User: The target is the putative HNH nuclease YajD from Bacteroidales.

Target sequence: MPYLKKAKKQHNPSNNRIERQKIYNTDRWHKLRASKLMRSPLCEVCLSKGVITPAFHIHHIDSFMNYEGMKRKEVAYNPDNLMSICEQCHNKLHNQIQRW

Starting minibinder sequence: QNPYKKNLEIITLSEDEFKKKLAEYREKYPGREQVKPDGKSKVYGFHSKGPIIVRDGKRYQEEISYLFYVQNGKYQLFVMSVEVPIIDN

Here is the predicted structure of the unmutated complex.
């Protein structure tokens, strides 16, 4: 199964999109994302390889879609669960079909 | 997801332009030299506030990040802006 989150949750993609929007379409998320990018403005994946690449996205290390209810929010808004990444790394992570 | 309006730009400067702009930004904007991850490269970061933007009845503070760095012989300035919601009330 290439998509771990799909195997865990309902197979309805629109329901997953709605649930993600409940996290992302909040002022809490917008402020958290901005704070993380300002504190960690370099792609952390590229940086581990010695390459300076400005970050553009925030990636959840542990996908909050693996959890439900209050635990989902706890995981989604945990600053320690966030990684700043560049566009290229973001696209690679989405294409690798991994549970992140 | 596309929750934000973003501006992102990487500008390659001459060595002289880089040094001049870096000195200017050190005086004008609050910022600091960032610690190099490998101890070899320096990245100079600055943060400033842009205009307040009104869209669909909501207010946003534009936040702007500037990073000056040298990599592969190129003197580069990275500029990124994001809109951060202002919650009044």
């Amino acid at each position: 199964m290439p998509y771990l989150k799909k195997a865990k949750k309902q197979h309805n993609p629109s329901n997953n999109r709605i649930e993600r929007q409940k996290i992302y379409n909040t002022d809490r998320w917008h402020k958290l994302r901005a704070s993380k990018l300002m504190r960690s403005p370099l792609c952390e994946v590229c940086l581990s390889k010695g390459v300076i690449t400005p970050a553009f996205h925030i990636h959840h290390i542990d996908s909050f879609m693996n959890y439900e209810g209050m635990k989902r929010k706890e995981v989604a808004y945990n600053p320690d669960n966030l990684m700043s990444i560049c566009e290229q790394c973001h696209n690679k992570l989405h294409n690798q079909i991994q549970r992140w | 997801q596309n929750p934000y309006k973003k501006n992102l730009e990487i500008i390659t400067l001459s060595e002289d332009e880089f040094k001049k702009k870096l000195a200017e930004y050190r005086e004008k904007y609050p910022g600091r030299e960032q610690v190099k991850p490998d101890g070899k490269s320096k990245v100079y970061g600055f943060h400033s506030k842009g205009p307040i933007i009104v869209r669909d009845g909501k207010r946003y503070q534009e936040e702007i990040s500037y990073l000056f760095y040298v990599q592969n012989g190129k003197y580069q300035l990275f500029v990124m802006s994001v809109e951060v919601p202002i919650i009044d009330n």

The structures and binding effects discussed here are inferred by computation, not observed in experiments.

What do the binder replacements Y4I and P85Y do?

Expert: The binder's loop residue Tyr4 hydrogen-bonds to target Trp29 and rests against His30 and Arg33, while its Pro85, in strand 5, also meets target His30. Predicted affinity is lower for this mutant. Ile4 keeps only the His30 contact, Tyr85 grazes target Asp27 and Lys31, and the salt bridge from binder Lys58 to Asp27 disappears. The lost polar contacts may explain the decline. The starting design remains the baseline, the best version so far.

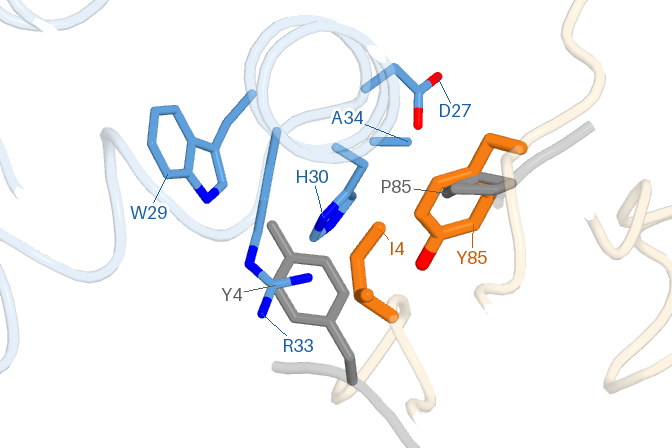
Y4I and P85Y near target Asp27, Trp29, His30 and Arg33, with old side chains gray, new ones orange and target residues blue. Dashes in these pictures mark polar contacts in a single prediction; the text counts only contacts that most of the models share.

User: What about Y4Q with P37W?

Expert: Binder Tyr4 contacts target Trp29, His30 and Arg33, and binder Pro37, in a loop, lies against target Leu47. The mutant underperforms badly in silico. No reliable pose emerges, so contacts cannot explain the result, though exchanging a compact proline for tryptophan might crowd or reshape the loop.

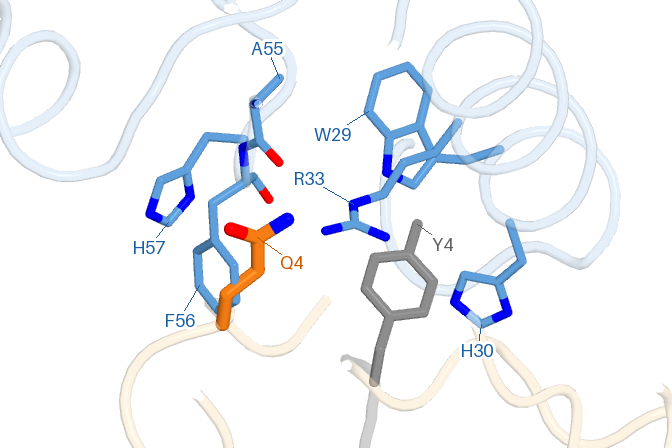
Y4Q superimposed on the baseline pose, near target Trp29, His30, Arg33 and Phe56.

User: How does L8E with F78K fare?

Expert: Binder Leu8, in strand 1, touches target Phe56, and binder Phe78, in strand 5, touches target Pro54. The pair is computed to be unfavorable. The binder adopts a different pose, in which Glu8 has no lasting partner and Lys78 hydrogen-bonds to the backbone of target Ile52. Charged groups are probably poor substitutes for hydrocarbon against these nonpolar rings.

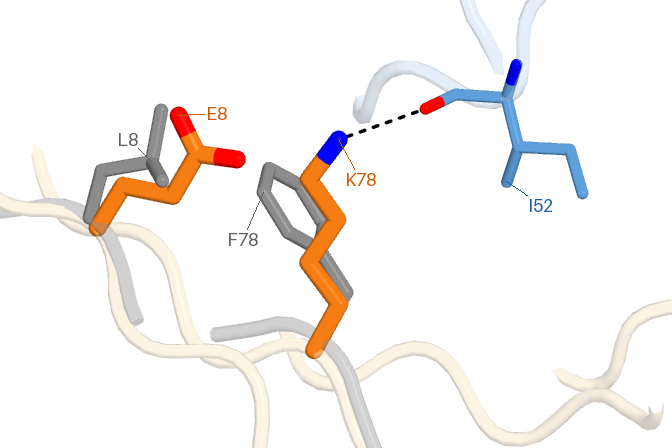
F78K and L8E with target Ile52, the old binder superimposed on the new pose.

User: And S65D with L67Q?

Expert: Both sit in binder strand 4, where Ser65 meets target Met38 and Leu67 covers target Pro41 and Leu42. Predicted affinity is far lower, and the complex has no dependable geometry. Burying a carboxylate or an amide against this nonpolar patch would mean stripping away its water with little in return, so either could be responsible.

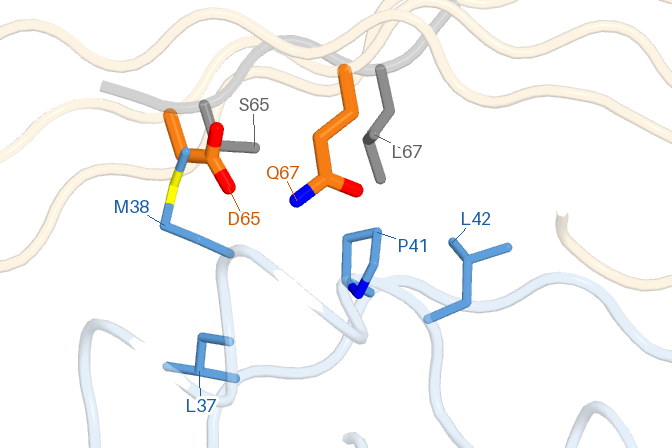
L67Q and S65D beside target Leu37, Met38, Pro41 and Leu42.

User: What if S65D comes with P85E instead?

Expert: In the baseline, binder Ser65 touches target Met38 and binder Pro85 touches target His30. This combination is expected to reduce affinity sharply, again leaving the binder's placement uncertain. Aspartate at position 65 is common to both mutants and is therefore a suspect, although neither isolates it.

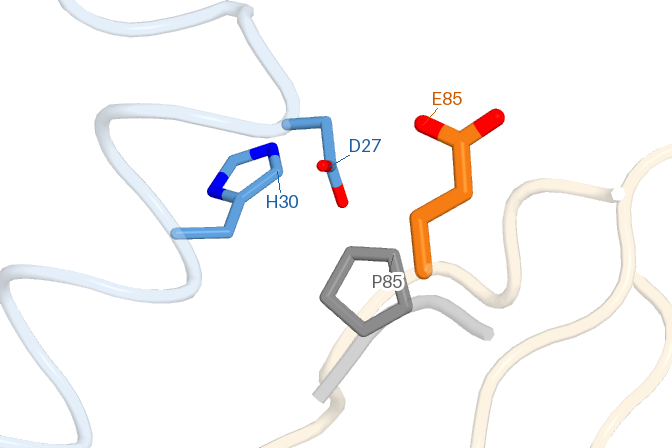
P85E beside target Asp27 and His30.

User: At the same positions, what do S65W and P85R give?

Expert: They replace the same small residues facing target Met38 and His30. The mutant is computed to be strongly unfavorable, with no trustworthy pose. Tryptophan is uncharged, so if position 65 is the cause, limited room there may matter as well as charge.

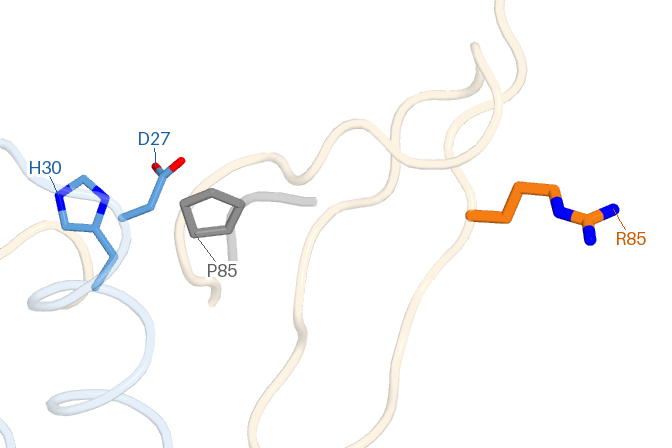
P85R overlaid on the baseline pose, near target Asp27 and His30.

User: How about S65W with Q1H?

Expert: Binder Gln1, at the chain's tip, has no stable target contact, whereas Ser65 lies against target Met38. Predicted affinity is much lower, and the pose is unresolved. Pro85 is intact this time, which strengthens the inference that binder position 65 needs a small, neutral side chain.

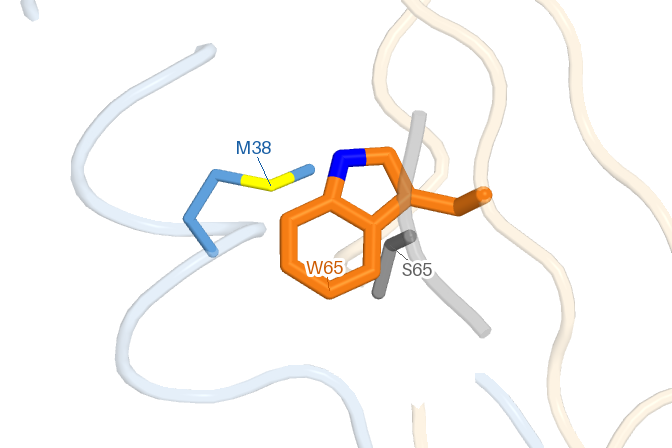
S65W overlaid on the baseline pose, next to target Met38.

User: What happens with Y4Q and L8V?

Expert: Binder Tyr4 engages target Trp29, His30 and Arg33, and binder Leu8 leans on target Phe56. Predicted affinity is essentially unchanged, so the baseline stays. Gln4 makes no persistent contact, while the smaller but still nonpolar Val8 reaches Phe56. The tyrosine seems less important than its contacts suggest, which points toward P37W as the cause of the earlier large loss alongside Y4Q.

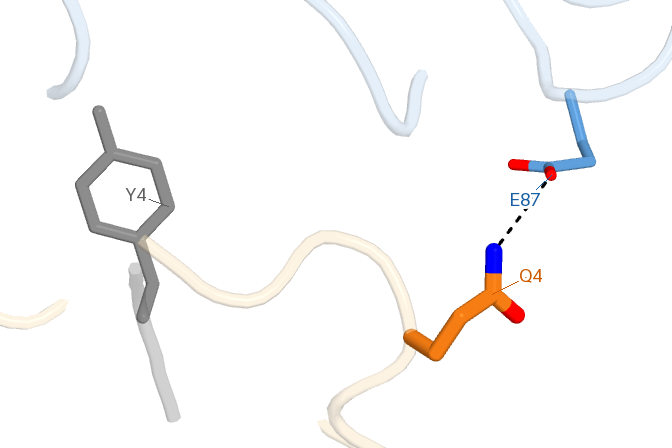
Y4Q near target Glu87, with the old binder superimposed on the new pose.

User: What is the effect of Q71G with I87H?

Expert: Binder Gln71, in strand 4, lies against target Ile52 and hydrogen-bonds to its backbone. Binder Ile87, in a loop, rests on target Asp27 and Lys31. The mutant underperforms by a wide margin in silico and cannot be placed reliably. Glycine removes the hydrogen-bonding side chain and may loosen the strand, but the histidine could also contribute.

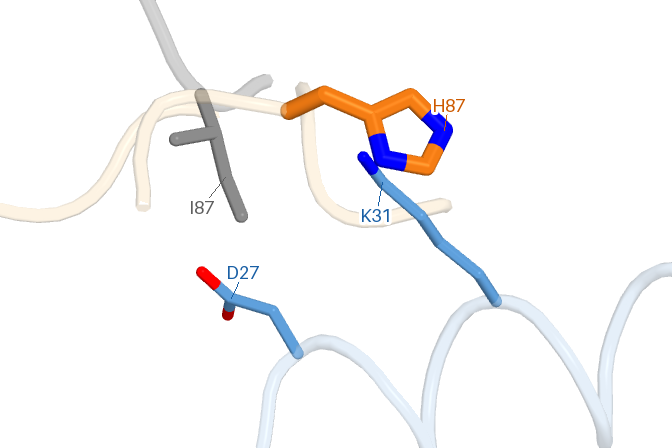
I87H superimposed on the baseline pose, beside target Asp27 and Lys31.

User: And Q34G with F78I?

Expert: Binder Gln34, in strand 2, has no regular partner on the target, while Phe78 meets target Pro54. These replacements are expected to reduce affinity greatly. Without a credible pose, the cause is open: glycine may weaken the sheet, or the branched isoleucine may fit poorly where the ring sits.

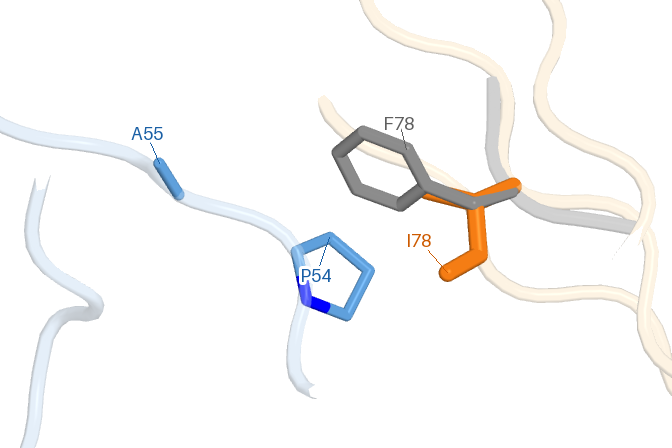
F78I overlaid on the baseline pose, near target Pro54 and Ala55.

User: What do P37M and V43W do together?

Expert: Binder Pro37 contacts target Leu47, and binder Val43, in strand 3, contacts target Ile52. The pair is computed to be highly unfavorable and yields no convincing arrangement. Both new residues are hydrophobic, so shape is a likelier problem than polarity, perhaps through the bulk of tryptophan or the loss of proline's rigidity.

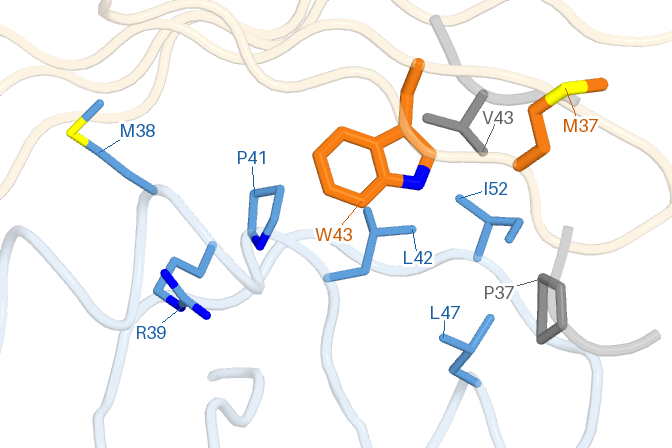
V43W and P37M among target Met38, Pro41, Leu42, Leu47 and Ile52.

User: How does I64T with L67V fare?

Expert: In binder strand 4, Ile64 has no consistent target contact and Leu67 covers target Pro41 and Leu42. Predicted affinity is higher, and this mutant becomes the baseline. Val67 keeps both partners, Thr64 brushes target Met38, and binder Met80 now reaches Met38 too. Valine suits strands and, unlike the earlier glutamine, stays nonpolar. Its shorter length may let the sheet settle closer, but the two replacements cannot be credited separately.

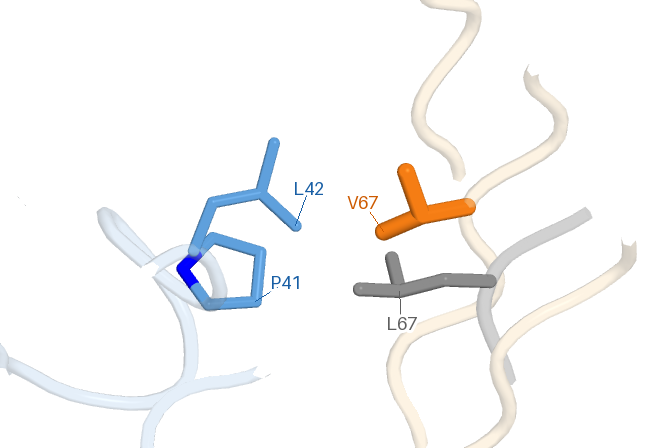
L67V beside target Pro41 and Leu42.

User: From that baseline, what about Q1I and E63M?

Expert: Binder Gln1 does not steadily engage the target, while Glu63, in strand 4, lies against target Met38. The mutant underperforms in silico. Ile1 stays unengaged and Met63 still touches Met38, but binder Met80 loses its contact with that residue. The new methionine may disturb the neighboring packing, so extra hydrophobicity is not automatically useful.

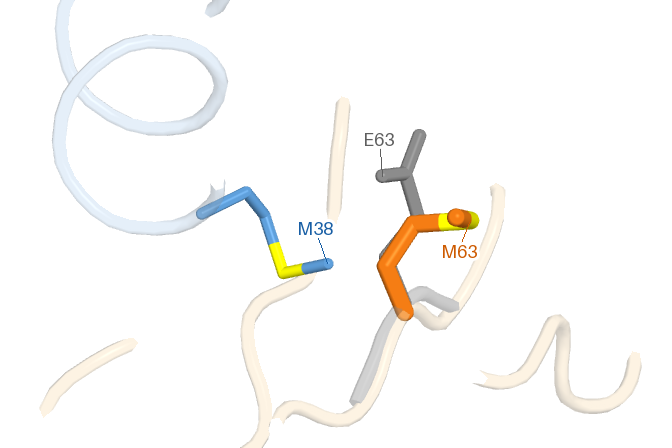
E63M next to target Met38.

User: What happens with V82M and E83L?

Expert: Both are in binder strand 5, where Val82 touches target Ala34 and Met38 and Glu83 has no lasting contact. The pair is expected to enhance affinity, and both replacements join the baseline. Met82 spans target Ala34, Leu37 and Met38, and Leu83 just reaches Ala34. Elsewhere, binder Pro37 gains target Gly50, while binder Val67 loses target Pro41. The longer, flexible methionine plausibly covers more of the target helix's nonpolar face, though Leu83 may share the credit.

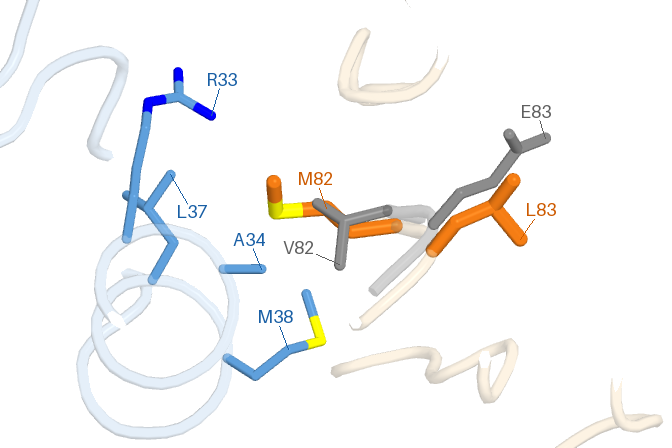
V82M and E83L against target Arg33, Ala34, Leu37 and Met38.

User: And P37Y with V67M?

Expert: Binder Pro37 now sits against target Leu47 and Gly50, and binder Val67 against target Leu42. This mutant is computed to be unfavorable. Tyr37 keeps only Leu47, although Met67 adds target Pro41 and binder Val43 gains Leu42. Binder Lys36 also loses target Ile52, and binder Phe78 loses Leu42. The larger side chains may displace their neighbors. Every mutant lacking Pro37 so far has fallen behind, suggesting that it shapes the loop.

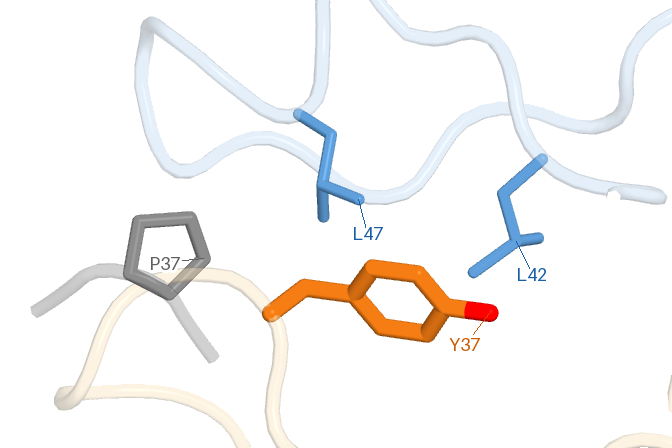
P37Y near target Leu42 and Leu47, with the old binder overlaid on the new pose.

User: What do Y4A and I10V give?

Expert: In this baseline, binder Tyr4 touches target His30, and binder Ile10, in strand 1, touches target Pro54. The mutant performs about equally in silico and is not carried forward. Ala4 has no stable contact and Val10 only skims Pro54, again suggesting that the tyrosine ring contributes little.

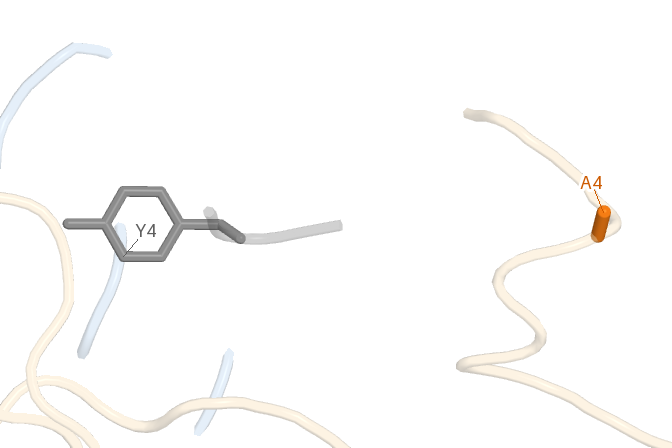
Y4A with the old binder overlaid on the new pose and no target residue near enough to draw.

User: How about K36M with H47N?

Expert: The binder's loop residue Lys36 hydrogen-bonds to the backbone of target Gly50 and lies along Ile52. Binder His47, in strand 3, grazes target Met38. The pair is computed to be roughly neutral, leaving the baseline as it is. Met36 contacts target Leu47, Gly50 and Ile52, Asn47 hydrogen-bonds to the Met38 backbone, and binder Pro37 loses Leu47. The gains and losses may simply cancel.

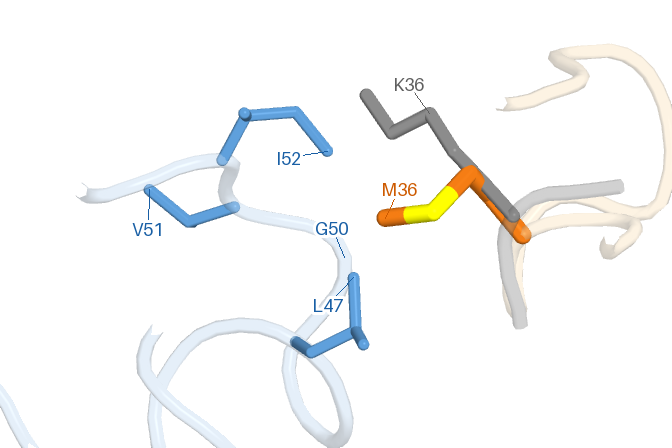
K36M beside target Leu47, Gly50, Val51 and Ile52.

User: What is the effect of K6P with F78M?

Expert: Binder Lys6, in a loop, touches target Phe56 and hydrogen-bonds to its backbone, but also sits near the positive charge of target Arg33. Binder Phe78 covers target Pro41, Leu42 and Pro54. The mutant outperforms the baseline in silico and takes its place.

Pro6 still rests on Phe56, without the hydrogen bond, and Met78 retains the ring's partners. Binder Tyr4 gains a backbone hydrogen bond to Arg33, binder Leu8 takes over from Ile10 against Pro54, and binder Met80 loses target Leu37. Relief of charge repulsion is one plausible reason. Methionine, nonpolar and unbranched, may also adapt to this patch better than the earlier lysine or isoleucine, but the effects are not separated.

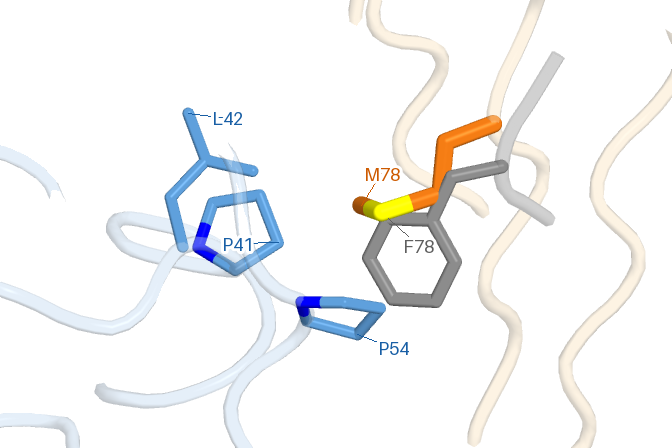
F78M against target Pro41, Leu42 and Pro54.

User: What happens with L8V and V67I?

Expert: Binder Leu8 contacts target Pro54 and Phe56, and binder Val67 contacts target Leu42. Predicted affinity is about the same, so neither replacement is kept. Val8 holds both partners, and Ile67 picks up target Pro41 as binder Met78 lets go of it. These conservative changes appear to redistribute the packing without improving it.

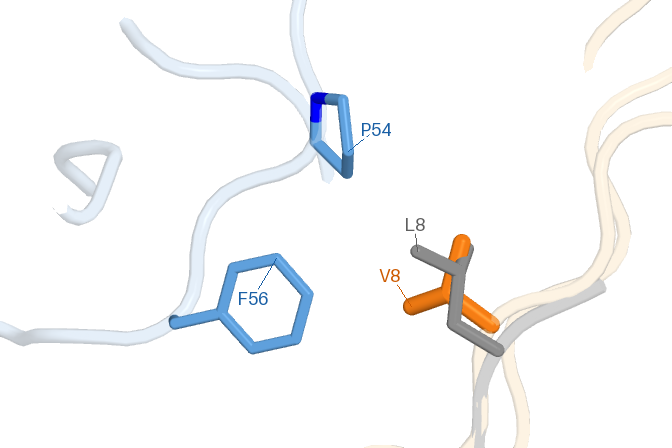
L8V beside target Pro54 and Phe56.

User: Which design is best overall?

Expert: It carries I64T, L67V, V82M, E83L, K6P and F78M. Its predicted affinity is far higher than that of the starting design, and its interface is modelled with confidence.

Final sequence: QNPYKPNLEIITLSEDEFKKKLAEYREKYPGREQVKPDGKSKVYGFHSKGPIIVRDGKRYQEETSYVFYVQNGKYQLMVMSMLVPIIDN

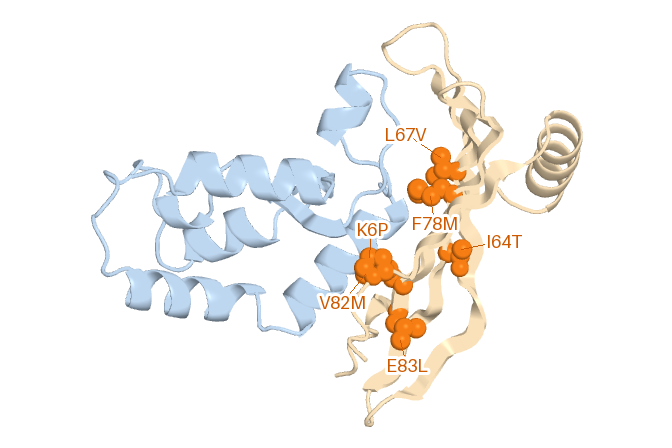
The whole final complex, with the target pale blue, the binder pale orange and side chains that differ from the start shown as orange spheres.

User: What does this target want from a binder?

Expert: The predictions favor a closely fitted, mostly nonpolar sheet over target Ala34, Leu37, Met38, Pro41, Leu42 and Pro54. On the binder, that means flexible methionines at 78, 80 and 82, valine or isoleucine at 67, and a small serine at 65, which in the final model hydrogen-bonds to the backbone of target Met38.

Around this core, they favor keeping binder Pro37 against target Leu47, and binder Val43, Tyr69 and Gln71 around target Ile52, with the glutamine bonding to its backbone. Binder Pro6 and either leucine or valine at 8 cover target Phe56. At the other edge, binder Pro85 and Ile87 rest on the target helix, and binder Lys58 pairs with target Asp27. The side chain at binder position 4 appears dispensable.

The predictions disfavor bulky replacements at binder positions 37, 43 and 65, charged or polar groups at 8, 67 and 78, aspartate at 65, glycine in the strands, and perhaps positive charge near target Arg33. Because the replacements come in pairs, each single-position preference remains an inference.